# Design review: a nanobody against the plasmid stabilization system protein of *Methanobrevibacter cuticularis*

## The site and its problem

The target is the plasmid stabilization system protein from *Methanobrevibacter cuticularis*; the chain used here may be only one domain of it. The binder is a nanobody of 122 residues. All structures and all outcomes below are calculated, not measured, and whether any of these designs binds in reality is unknown.

Target sequence: MLINLKKDISFKIKVYPQVDKFLKRLSKKDPLNLKQVMGSIREIEKEPYKYGFIQGSVKARKKRKGDYRIIYMVDDSTNPPEILIFQAEHRKKVYKNIEDLL

Starting template: QVQLQESGGGLVQAGGSLRLSCAASGNVDGIFGMGWYRQAPGKERELVAGITKYGVTDYADSVKGRFTISRDNAKNTVYLQMNSLKPEDTAVYYCAVSWSLLMEYEDDADYWGQGTQVTVSS

Modelled complex:
């Protein structure tokens, strides 16, 4: 099989409640930044293993776009596999409480 | 295990308008992307418009300014308002949903409707 993992793997996106609230707030107050964050989620979906782990974790990964960081994990134990979005906020606030999410 | 019920297709004269609707039912928790693809005879299926659960939209260049996608999350229903229709918009239009974002590739959707014919006469 040729390596084209994007075509062979479909992921389910799950956002945690704090991310859902954040995205809903952006949809009302800041649609340009919402579009930027959604673009970042699209990039994660295309290449979910591309981005490195946060310090102190073997599960949680970070992706940065502009001043926003997305903290996420890939869960391969499910069918379809899942991308779990834990945080998606201004980068200086993103690492708070990540241990509690894992 | 998602069922899609499409409506609103038909025959219309060039310059006219149609509104497509698609309601999702079944195991709908977790639907992230909803949207519309179309396929004209002899052509590949292409994304027309997509919308995320948070309202971010994407449109094919050929329909920008003429088509508007919208979504009612409480009803799990997606709409396509098609204005200023042209004969080249003639196609079967397919409702599509995804656990993730709809992208321009046809294999990015997880569930498909049966399709509704839109025919635009000159």
């Amino acid at each position: 099989m040729l390596i084209n993992l994007k075509k062979d793997i479909s992921f389910k996106i799950k956002v945690y409640p704090q991310v859902d609230k954040f995205l809903k707030r952006l949809s009302k107050k800041d649609p340009l930044n919402l579009k930027q964050v959604m673009g970042s989620i699209r990039e994660i979906e295309k290449e979910p293993y591309k981005y490195g782990f946060i310090q102190g974790s073997v599960k949680a990964r970070k992706k940065r776009k502009g001043d926003y960081r997305i903290i996420y994990m890939v869960d391969d134990s499910t069918n379809p596999p899942e991308i779990l979005i834990f945080q998606a906020e201004h980068r200086k606030k993103v690492y708070k409480n990540i241990e509690d999410l894992l | 295990q998602v069922q899609l019920q499409e409506s609103g297709g038909g025959l219309v004269q060039a310059g006219g308008s149609l509104r497509l609707s698609c309601a999702a039912s079944g195991n709908v928790d977790g639907i992230f992307g909803m949207g519309w693809y179309r396929q004209a005879p002899g052509k590949e299926r292409e994304l027309v418009a997509g919308i995320t659960k948070y309202g971010v939209t994407d449109y094919a260049d050929s329909v920008k300014g003429r088509f508007t996608i919208s979504r009612d999350n409480a009803k799990n229903t997606v709409y396509l308002q098609m204005n200023s229709l042209k004969p080249e918009d003639t196609a079967v239009y397919y409702c599509a949903v995804s656990w993730s974002l709809l992208m321009e590739y046809e294999d990015d959707a997880d569930y498909w409707g049966q399709g509704t014919q839109v025919t635009v006469s000159s």

Numbering is sequential along each chain, so binder positions do not follow an antibody scheme.

The site poses a mixed problem. Target helices contribute a nonpolar patch (L23, L34, M38, I41), and a neighbouring strand adds I13 and V15. Around that patch sits a crowd of positive charge: K7, K12, K24, K35, R42 and K46. A few acids, D8, D20 and E45, interrupt it. A binder has to cover the greasy centre while placing its polar and charged groups sensibly around a mostly basic rim. The starting nanobody approaches with all three CDRs, and CDR3 lies along the strand and the helix that carries R42 and E45.

## CDR3 along the strand

The first variant makes two CDR3 mutations, W99L and S100T. In the template, W99 rests against target K12 and shares a backbone-to-backbone hydrogen bond with I13. S100 sits against I13 and E45 and hydrogen-bonds to E45. The predicted verdict on W99L and S100T is strongly reduced binding, and the template stays as it was. The modelling gives no dependable placement for either new residue, so there are no new contacts to read. One plausible reason is that leucine lacks the aromatic surface that tryptophan offers to K12.

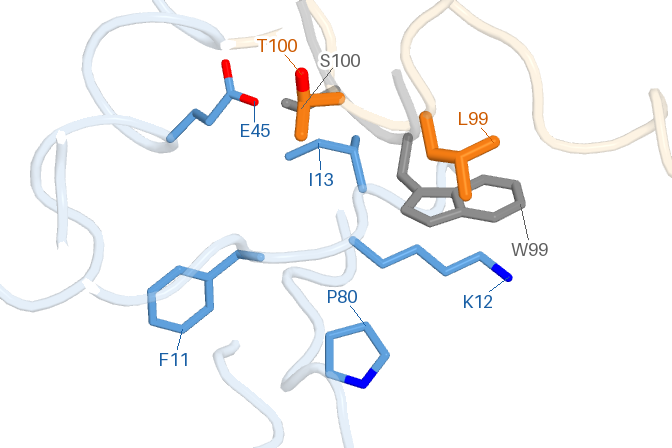
Close-up of W99L and S100T, with the old side chains in gray, the new ones in orange and target residues F11, K12, I13, E45 and P80 in blue. Here and below, any dashes link polar atoms that lie close in one sampled model; a bond that most other predictions lack is treated as absent in the text.

The next variant combines W99V, L101D and L102N, all in CDR3. W99 has the K12 and I13 contacts just described, L101 lies against R42, and L102 only grazes R42. Once W99V, L101D and L102N are made, the predicted interaction with the target is severely undermined, and the template is kept. Again no reliable pose emerges, so a pairing between D101 and R42 cannot be assumed. The likely problem is lost nonpolar surface, since valine is much smaller than tryptophan and aspartate is charged where leucine was greasy. The three mutations cannot be separated.

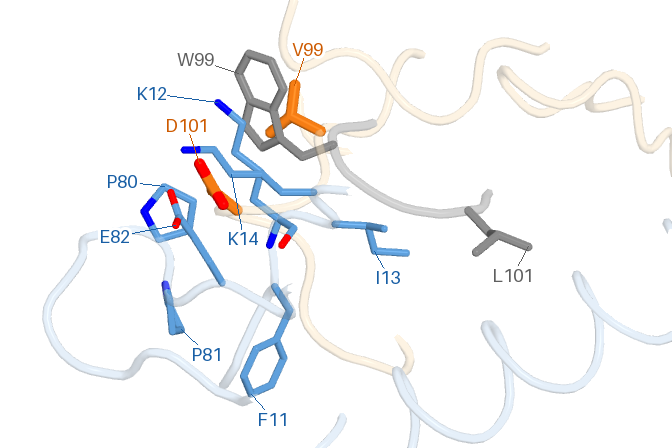
Close-up of W99V and L101D, with the variant laid onto the earlier design's pose, near target residues F11, K12, I13, K14, P80, P81 and E82.

## The rim, and position 101

This variant carries D29R in CDR1 with L102Q and D107E in CDR3. All three template residues are peripheral: D29 lightly meets K12, L102 lightly meets R42, and D107 lightly meets K7. Relative to the template, D29R, L102Q and D107E together are predicted to weaken the association with the target, and none is carried forward. The new side chains have no trustworthy placement. A reasonable inference is that D29R hurts by bringing positive charge towards K12, though nothing here isolates it from its two partners.

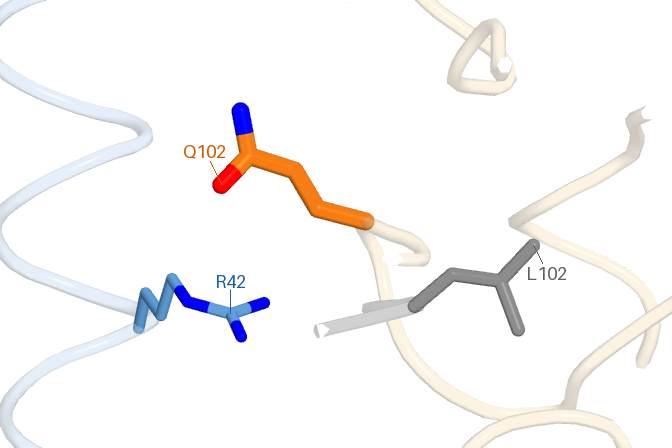
Close-up of L102Q beside target residue R42.

The fourth variant pairs L101F with D108N, both in CDR3. L101 lies against R42, while D108 has no lasting contact with the target. When L101F and D108N are applied, contact with the target should strengthen, by prediction, and both mutations enter the template. F101 now reaches I13, M38 and I41 as well as R42, whereas N108 still touches nothing consistently. Elsewhere, K53 gains a salt bridge with D20, V56 loses its contact with K35, and M103 loses R42. The larger aromatic side chain probably covers more of the nonpolar patch, although D108N came along with it.

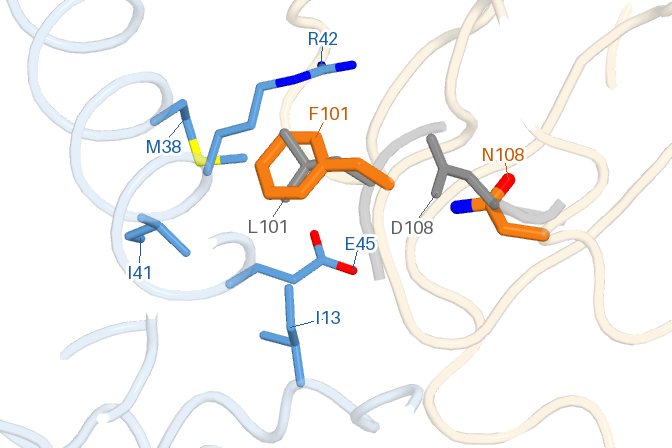
Close-up of L101F and D108N near target residues I13, M38, I41, R42 and E45.

## CDR2 facing M38 and R42

Here the mutations are T52L and D58Y, both in CDR2. T52 sits against M38, and D58 now makes only slight contact with R42. The predicted verdict on T52L and D58Y is strongly reduced binding, so the template is unchanged. L52 keeps no steady contact, while Y58 both hydrogen-bonds to R42 and lies against it. F32 trades I13 for L23, Y54 trades L34 for S27, and F101 adds V15. With contacts gained as well as lost, the list does not settle the matter; removing the negative charge of D58 from a basic neighbourhood is one possible cause.

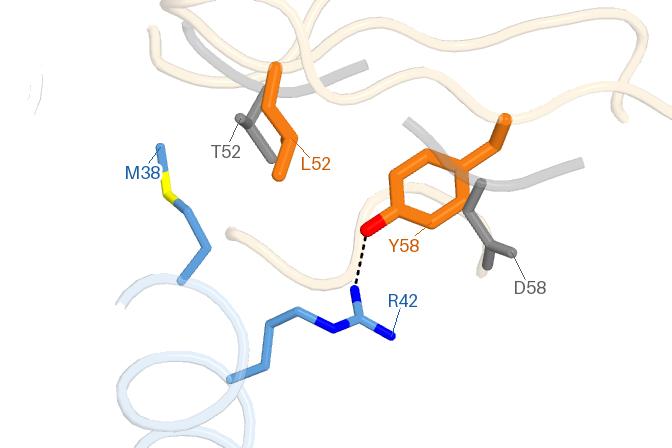
Close-up of T52L and D58Y near target residues M38 and R42.

The next variant revisits both positions with T52R and D58N, and adds F101L in CDR3. T52 touches M38, D58 brushes R42, and F101 covers I13, M38, I41 and R42. Once T52R, D58N and F101L are made, the interaction with the target is predicted to be badly undermined, and the template stands. No pose is dependable enough to list new contacts. The charge balance offers a likely reason: T52R adds a positive group and D58N removes a negative one, facing a surface already rich in lysine and arginine. The contribution of F101L remains open.

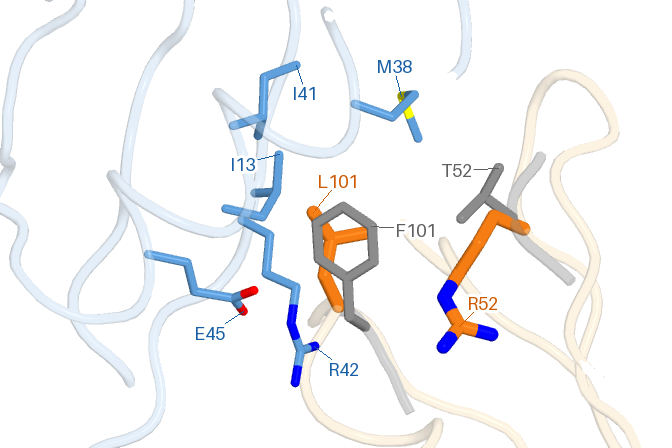
Close-up of T52R and F101L near target residues I13, M38, I41, R42 and E45.

This variant makes T52D in CDR2 with W99Y and Y105R in CDR3. T52 touches M38, W99 lies on K12 and shares its backbone hydrogen bond with I13, and Y105 has no steady contact. Relative to the template, T52D, W99Y and Y105R are predicted to strengthen the association with the target, and all three are carried forward. Y99 preserves both of the contacts W99 made. D52 only skims M38, and R105 still lacks a steady partner. V56 regains K35, while S100 rests against E45 but loses its hydrogen bond to it. The added negative charge of D52 may suit the basic surface, but the gain belongs to the trio.

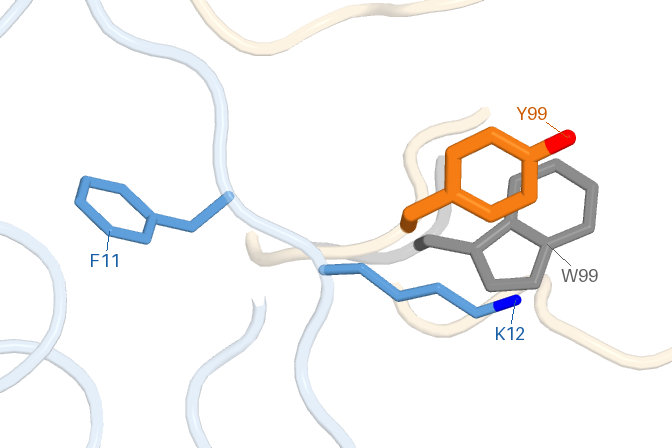
Close-up of W99Y near target residues F11 and K12.

## CDR1 and the far end of CDR3

The mutations here are F32L in CDR1 and D107S late in CDR3. F32 covers I13 and M38, and D107 is in marginal contact with K7. When F32L and D107S are applied, contact with the target should strengthen, according to the prediction, and both become part of the template. L32 sits against I13 and V15, and the backbone of S107 hydrogen-bonds to S10. D52 forms a salt bridge with R42, and S100 recovers its hydrogen bond to E45 while giving up its packing there and on I13. Less favourably, K53 lies near the like-charged K24, and L102 loses a backbone hydrogen bond to R42. A compact aliphatic residue probably suits I13 and V15, though the pair was never split.

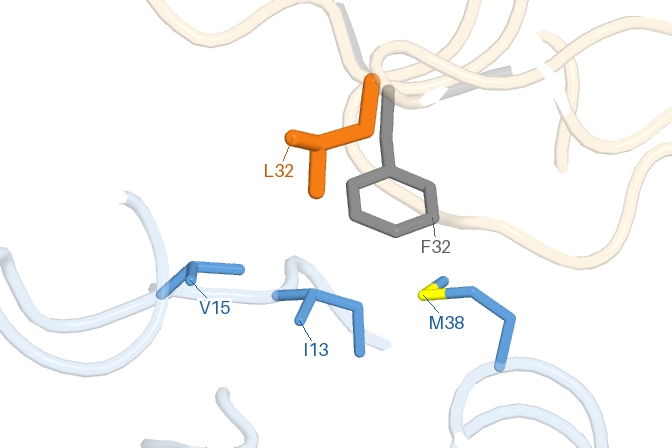
Close-up of F32L near target residues I13, V15 and M38.

## Position 54 over the helices

The next variant makes Y54N in CDR2 and L102H in CDR3. Y54 hydrogen-bonds to D20 and lies across D20, L23, K24, L34 and M38. L102 covers R42, E45 and K46, and its backbone hydrogen-bonds to E45. The predicted verdict on Y54N and L102H is strongly reduced binding, and the template is retained. Neither replacement settles into a convincing position. Asparagine is polar but small, so it probably cannot cover what the tyrosine ring covered; L102H may also contribute.

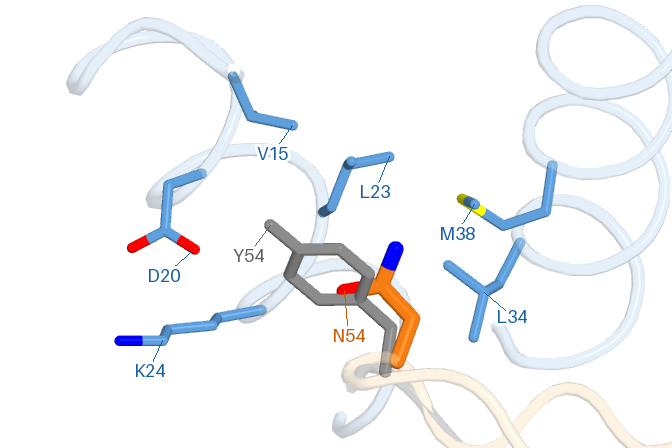
Close-up of Y54N, with the variant laid onto the earlier design's pose, near target residues V15, D20, L23, K24, L34 and M38.

Y54K and L102N come next, at the same two positions and starting from the same contacts. Once Y54K and L102N are made, the interaction with the target is predicted to be severely undermined, so neither is kept. The model offers no firm placement for K54 or N102. Lysine is long enough to span some of the surface, but it has no aromatic ring and brings positive charge near K24, which is the likeliest objection.

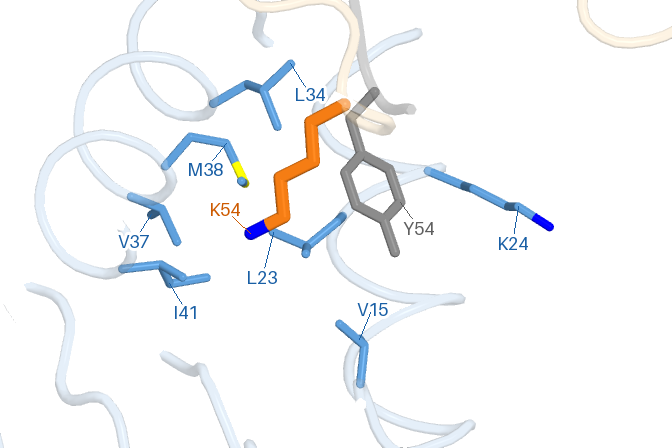
Close-up of Y54K, with the variant laid onto the earlier design's pose, near target residues V15, L23, K24, L34, V37, M38 and I41.

## Where CDR2 and CDR3 meet R42 and E45

This variant combines D52P in CDR2 with F101L in CDR3. D52 holds its salt bridge with R42. F101 covers I13, V15, M38, I41 and R42, and its backbone hydrogen-bonds to E45. Relative to the template, D52P and F101L are predicted to weaken the association with the target by a large margin, and the template stays. P52 touches M38, and L101 keeps I13, M38 and I41 while forming a backbone-to-backbone hydrogen bond with I13. V56 gains a backbone hydrogen bond to R42, and S100 gains contact with K12 and a side-chain hydrogen bond to the backbone of I13. Against that, L32 loses I13 and V15, and Y54 loses M38. Proline cannot replace the charge of D52 opposite R42, which probably matters, but the smaller L101 could matter as much.

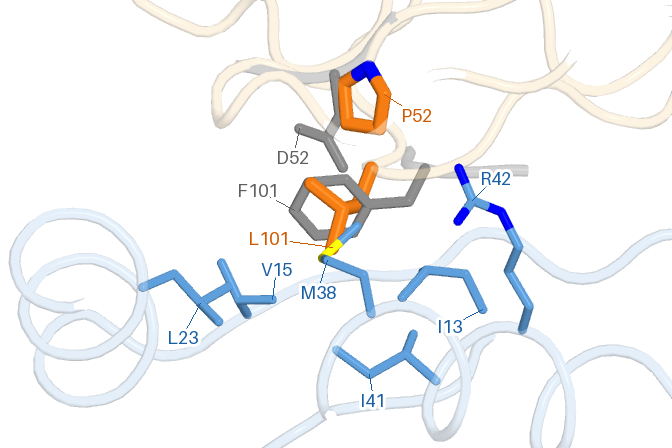
Close-up of D52P and F101L, with the old binder laid onto the new pose, near target residues I13, V15, L23, M38, I41 and R42.

T57A in CDR2 and L102D in CDR3 form the next variant. T57 has no steady contact; L102 covers R42, E45 and K46 and makes its backbone hydrogen bond to E45. When T57A and L102D are applied, contact with the target should persist about unchanged, on the computed estimate, and the template is not replaced. A57 remains uninvolved. D102 keeps the backbone hydrogen bond but touches only E45, whose charge it shares. D58 gains a salt bridge with R42, and L32 loses V15. That new salt bridge may offset the awkward pairing of two acids.

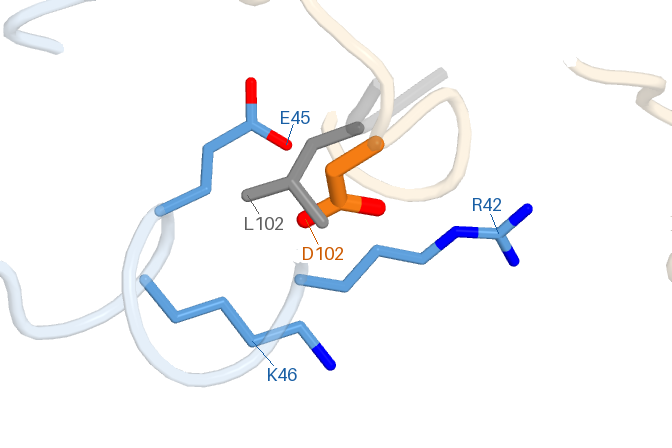
Close-up of L102D near target residues R42, E45 and K46.

## CDR1 and its neighbours

Here L32F in CDR1 is paired with Y54F in CDR2. L32 rests on I13 and V15, and Y54 has its hydrogen bond to D20 and its broad contact with D20, L23, K24, L34 and M38. The predicted verdict on L32F and Y54F is strongly reduced binding, leaving the template in place. No reliable pose is available to show what changes. Phenylalanine lacks the hydroxyl of tyrosine, so the loss of the hydrogen bond to D20 is a fair suspect, but L32F cannot be cleared.

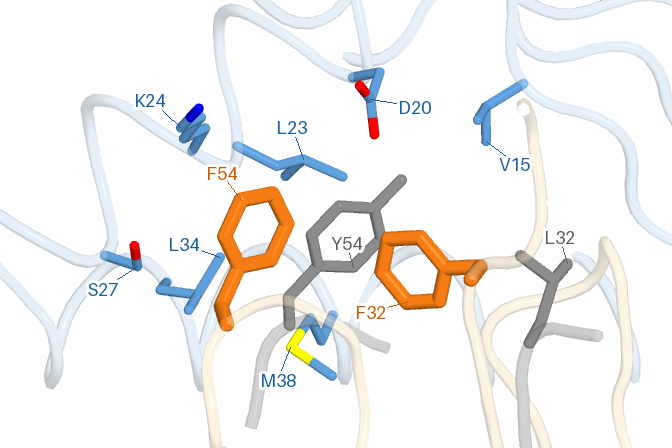
Close-up of L32F and Y54F near target residues V15, D20, L23, K24, S27, L34 and M38.

V28T and D29S both change CDR1. Neither V28 nor D29 has a steady contact in the template. Once V28T and D29S are made, the interaction with the target is predicted to be preserved much as in the template, which therefore stands. T28 and S29 are equally uninvolved. R105 gains contact and a salt bridge with D8, with no overall benefit predicted. The simplest reading is that two small, uncharged side chains away from the interface have little to alter.

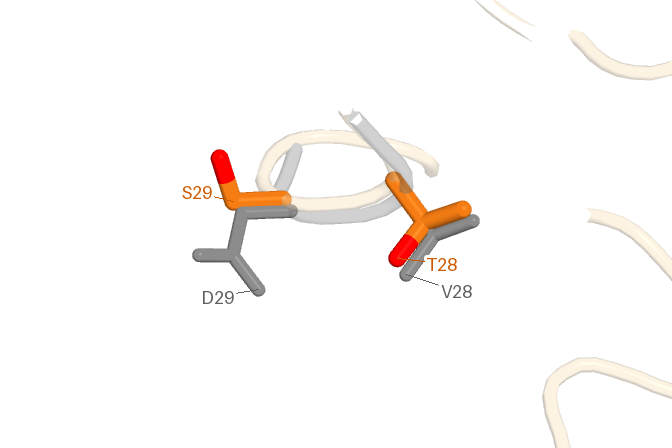
Close-up of V28T and D29S, with no target residue near enough to be drawn.

## The polar edge of CDR3

The next variant makes S100N and R105A. S100 hydrogen-bonds to E45, and the side chain of R105 hydrogen-bonds to the backbone of I9. Relative to the template, S100N and R105A are not predicted to alter the association with the target appreciably, and the template is kept. N100 hydrogen-bonds to S10 instead, A105 makes no steady contact, and S107 loses its backbone hydrogen bond to S10. Asparagine stays polar and finds another partner, which may compensate for part of what is lost.

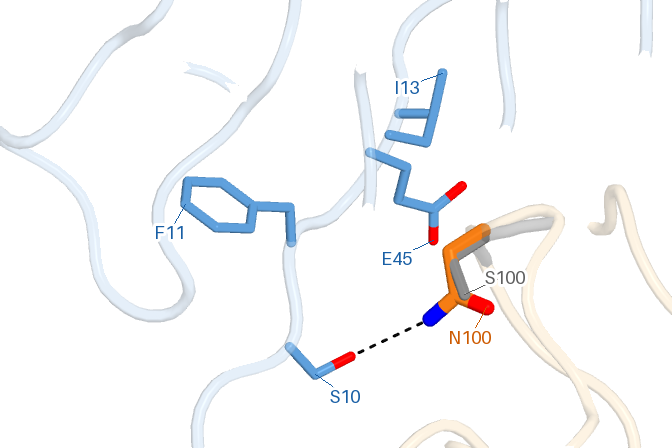
Close-up of S100N near target residues S10, F11, I13 and E45.

S100T and L102D are then combined. S100 holds its hydrogen bond to E45, and L102 covers R42, E45 and K46 with its backbone bonded to E45. When S100T and L102D are applied, contact with the target should persist about unchanged, by prediction, and neither mutation is adopted. T100 rests on I13, and D102 keeps the backbone hydrogen bond despite sitting near the like charge of E45. L32 loses V15, and S107 loses its bond to S10. The lost contacts would suggest some harm, so the contacts alone do not explain the neutral result.

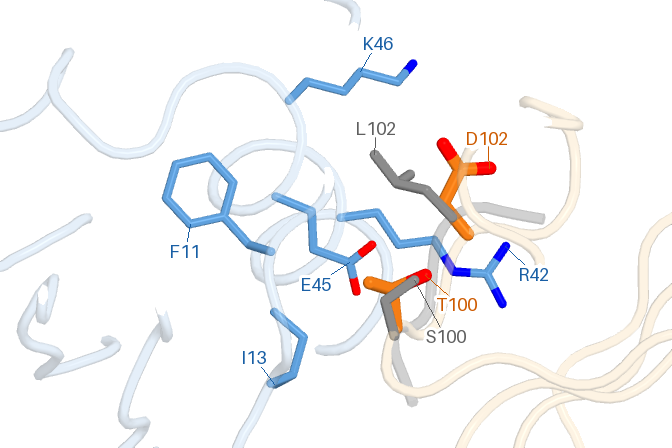
Close-up of S100T and L102D near target residues F11, I13, R42, E45 and K46.

## Position 54 and the CDR3 core

This variant pairs Y54F in CDR2 with R105Y in CDR3. Y54 has its hydrogen bond to D20 and its wide nonpolar footprint, and R105 bonds to the backbone of I9. The predicted verdict on Y54F and R105Y is strongly reduced binding, and the template holds. F54 keeps every packing contact of Y54 but loses the hydrogen bond to D20. Y105 lies against K6 and K7, and L102 loses its backbone hydrogen bond to E45. The missing hydroxyl at 54 is the likeliest cause, because R105A, in its own pairing, came out neutral; R105Y is still not excluded.

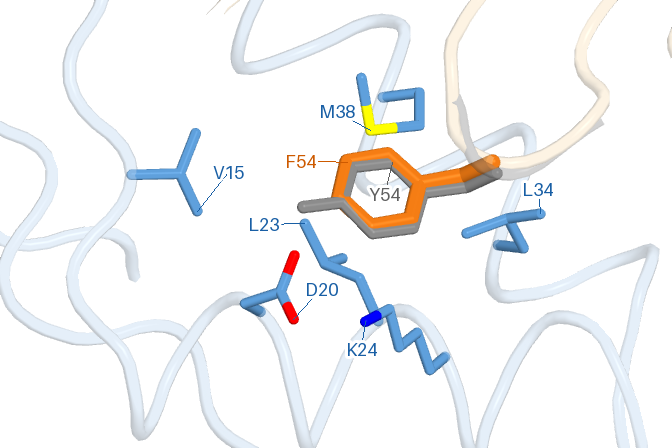
Close-up of Y54F near target residues V15, D20, L23, K24, L34 and M38.

Y99P, F101Y and N108S all fall in CDR3. Y99 covers K12 and shares the backbone hydrogen bond with I13; F101 covers I13, V15, M38, I41 and R42 and bonds to E45 through its backbone; N108 hydrogen-bonds to S10. Once Y99P, F101Y and N108S are made, the interaction with the target is predicted to be severely undermined, and none is retained. P99 and S108 hold no steady contact. Y101 keeps most of its footprint, without V15, and its backbone bonds to R42 and E45. L32 loses I13 and V15, while K53 moves clear of K24. Proline's lack of an aromatic ring probably costs the contact with K12, though the three effects are not separable.

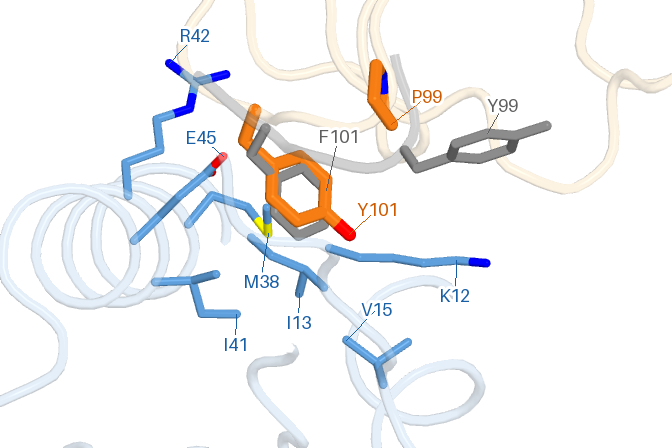
Close-up of Y99P and F101Y near target residues K12, I13, V15, M38, I41, R42 and E45.

## The resulting interface

The best design overall is the template completed by F32L and D107S. It differs from the start by F32L, T52D, W99Y, L101F, Y105R, D107S and D108N, and its predicted binding is far stronger than that of the starting nanobody.

Final design: QVQLQESGGGLVQAGGSLRLSCAASGNVDGILGMGWYRQAPGKERELVAGIDKYGVTDYADSVKGRFTISRDNAKNTVYLQMNSLKPEDTAVYYCAVSYSFLMERESNADYWGQGTQVTVSS

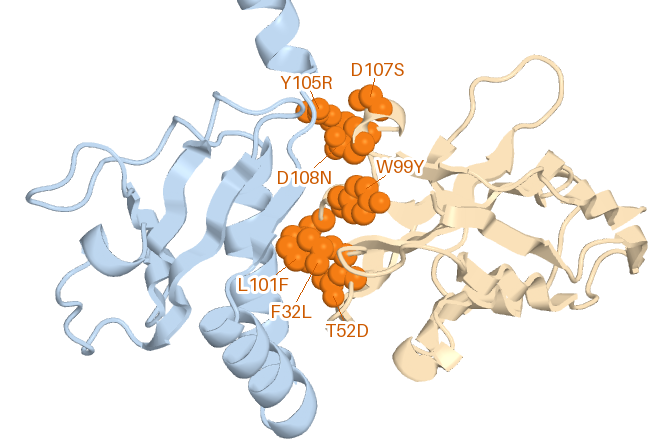
The whole final complex, with the target in pale blue, the binder in pale orange and the side chains that differ from the start as orange spheres.

## What this target wants from a binder

The predictions favor a nonpolar centre ringed by well-placed polar groups. Y54 carries much of the interface: asparagine, lysine and phenylalanine all accompany large predicted losses, so the position appears to want both an aromatic ring and a hydroxyl able to reach D20. Each of those variants had a partner mutation, but the pattern is consistent.

Position 99 favors an aromatic residue against K12. Tyrosine sits in an improved variant, while leucine, valine and proline all appear in poor ones. Position 101 favors phenylalanine over the I13, M38 and I41 patch; aspartate, leucine and tyrosine each fared badly there, always in company. At 32, leucine looks suited to I13 and V15, and a return to phenylalanine came only alongside Y54F.

Near R42, the predictions favor acid. D52 pairs with it, and variants that replaced D58 did poorly, though never alone. Extra positive charge at 29, 52 or 54 is best avoided. K53 shows the balance required, since it pairs with D20 but also sits close to K24.

Other positions look more forgiving. S100 accepted asparagine or threonine, L102 accepted aspartate twice, and R105 accepted alanine, all with little predicted change in their pairings. Positions 28, 29 and 57 tolerated small, uncharged replacements. S107 and N108 supply polar contacts to S10, but their separate value is untested. E104, which pairs with K46, and V56, which covers L34, K35 and M38, were never varied; keeping them is the cautious choice.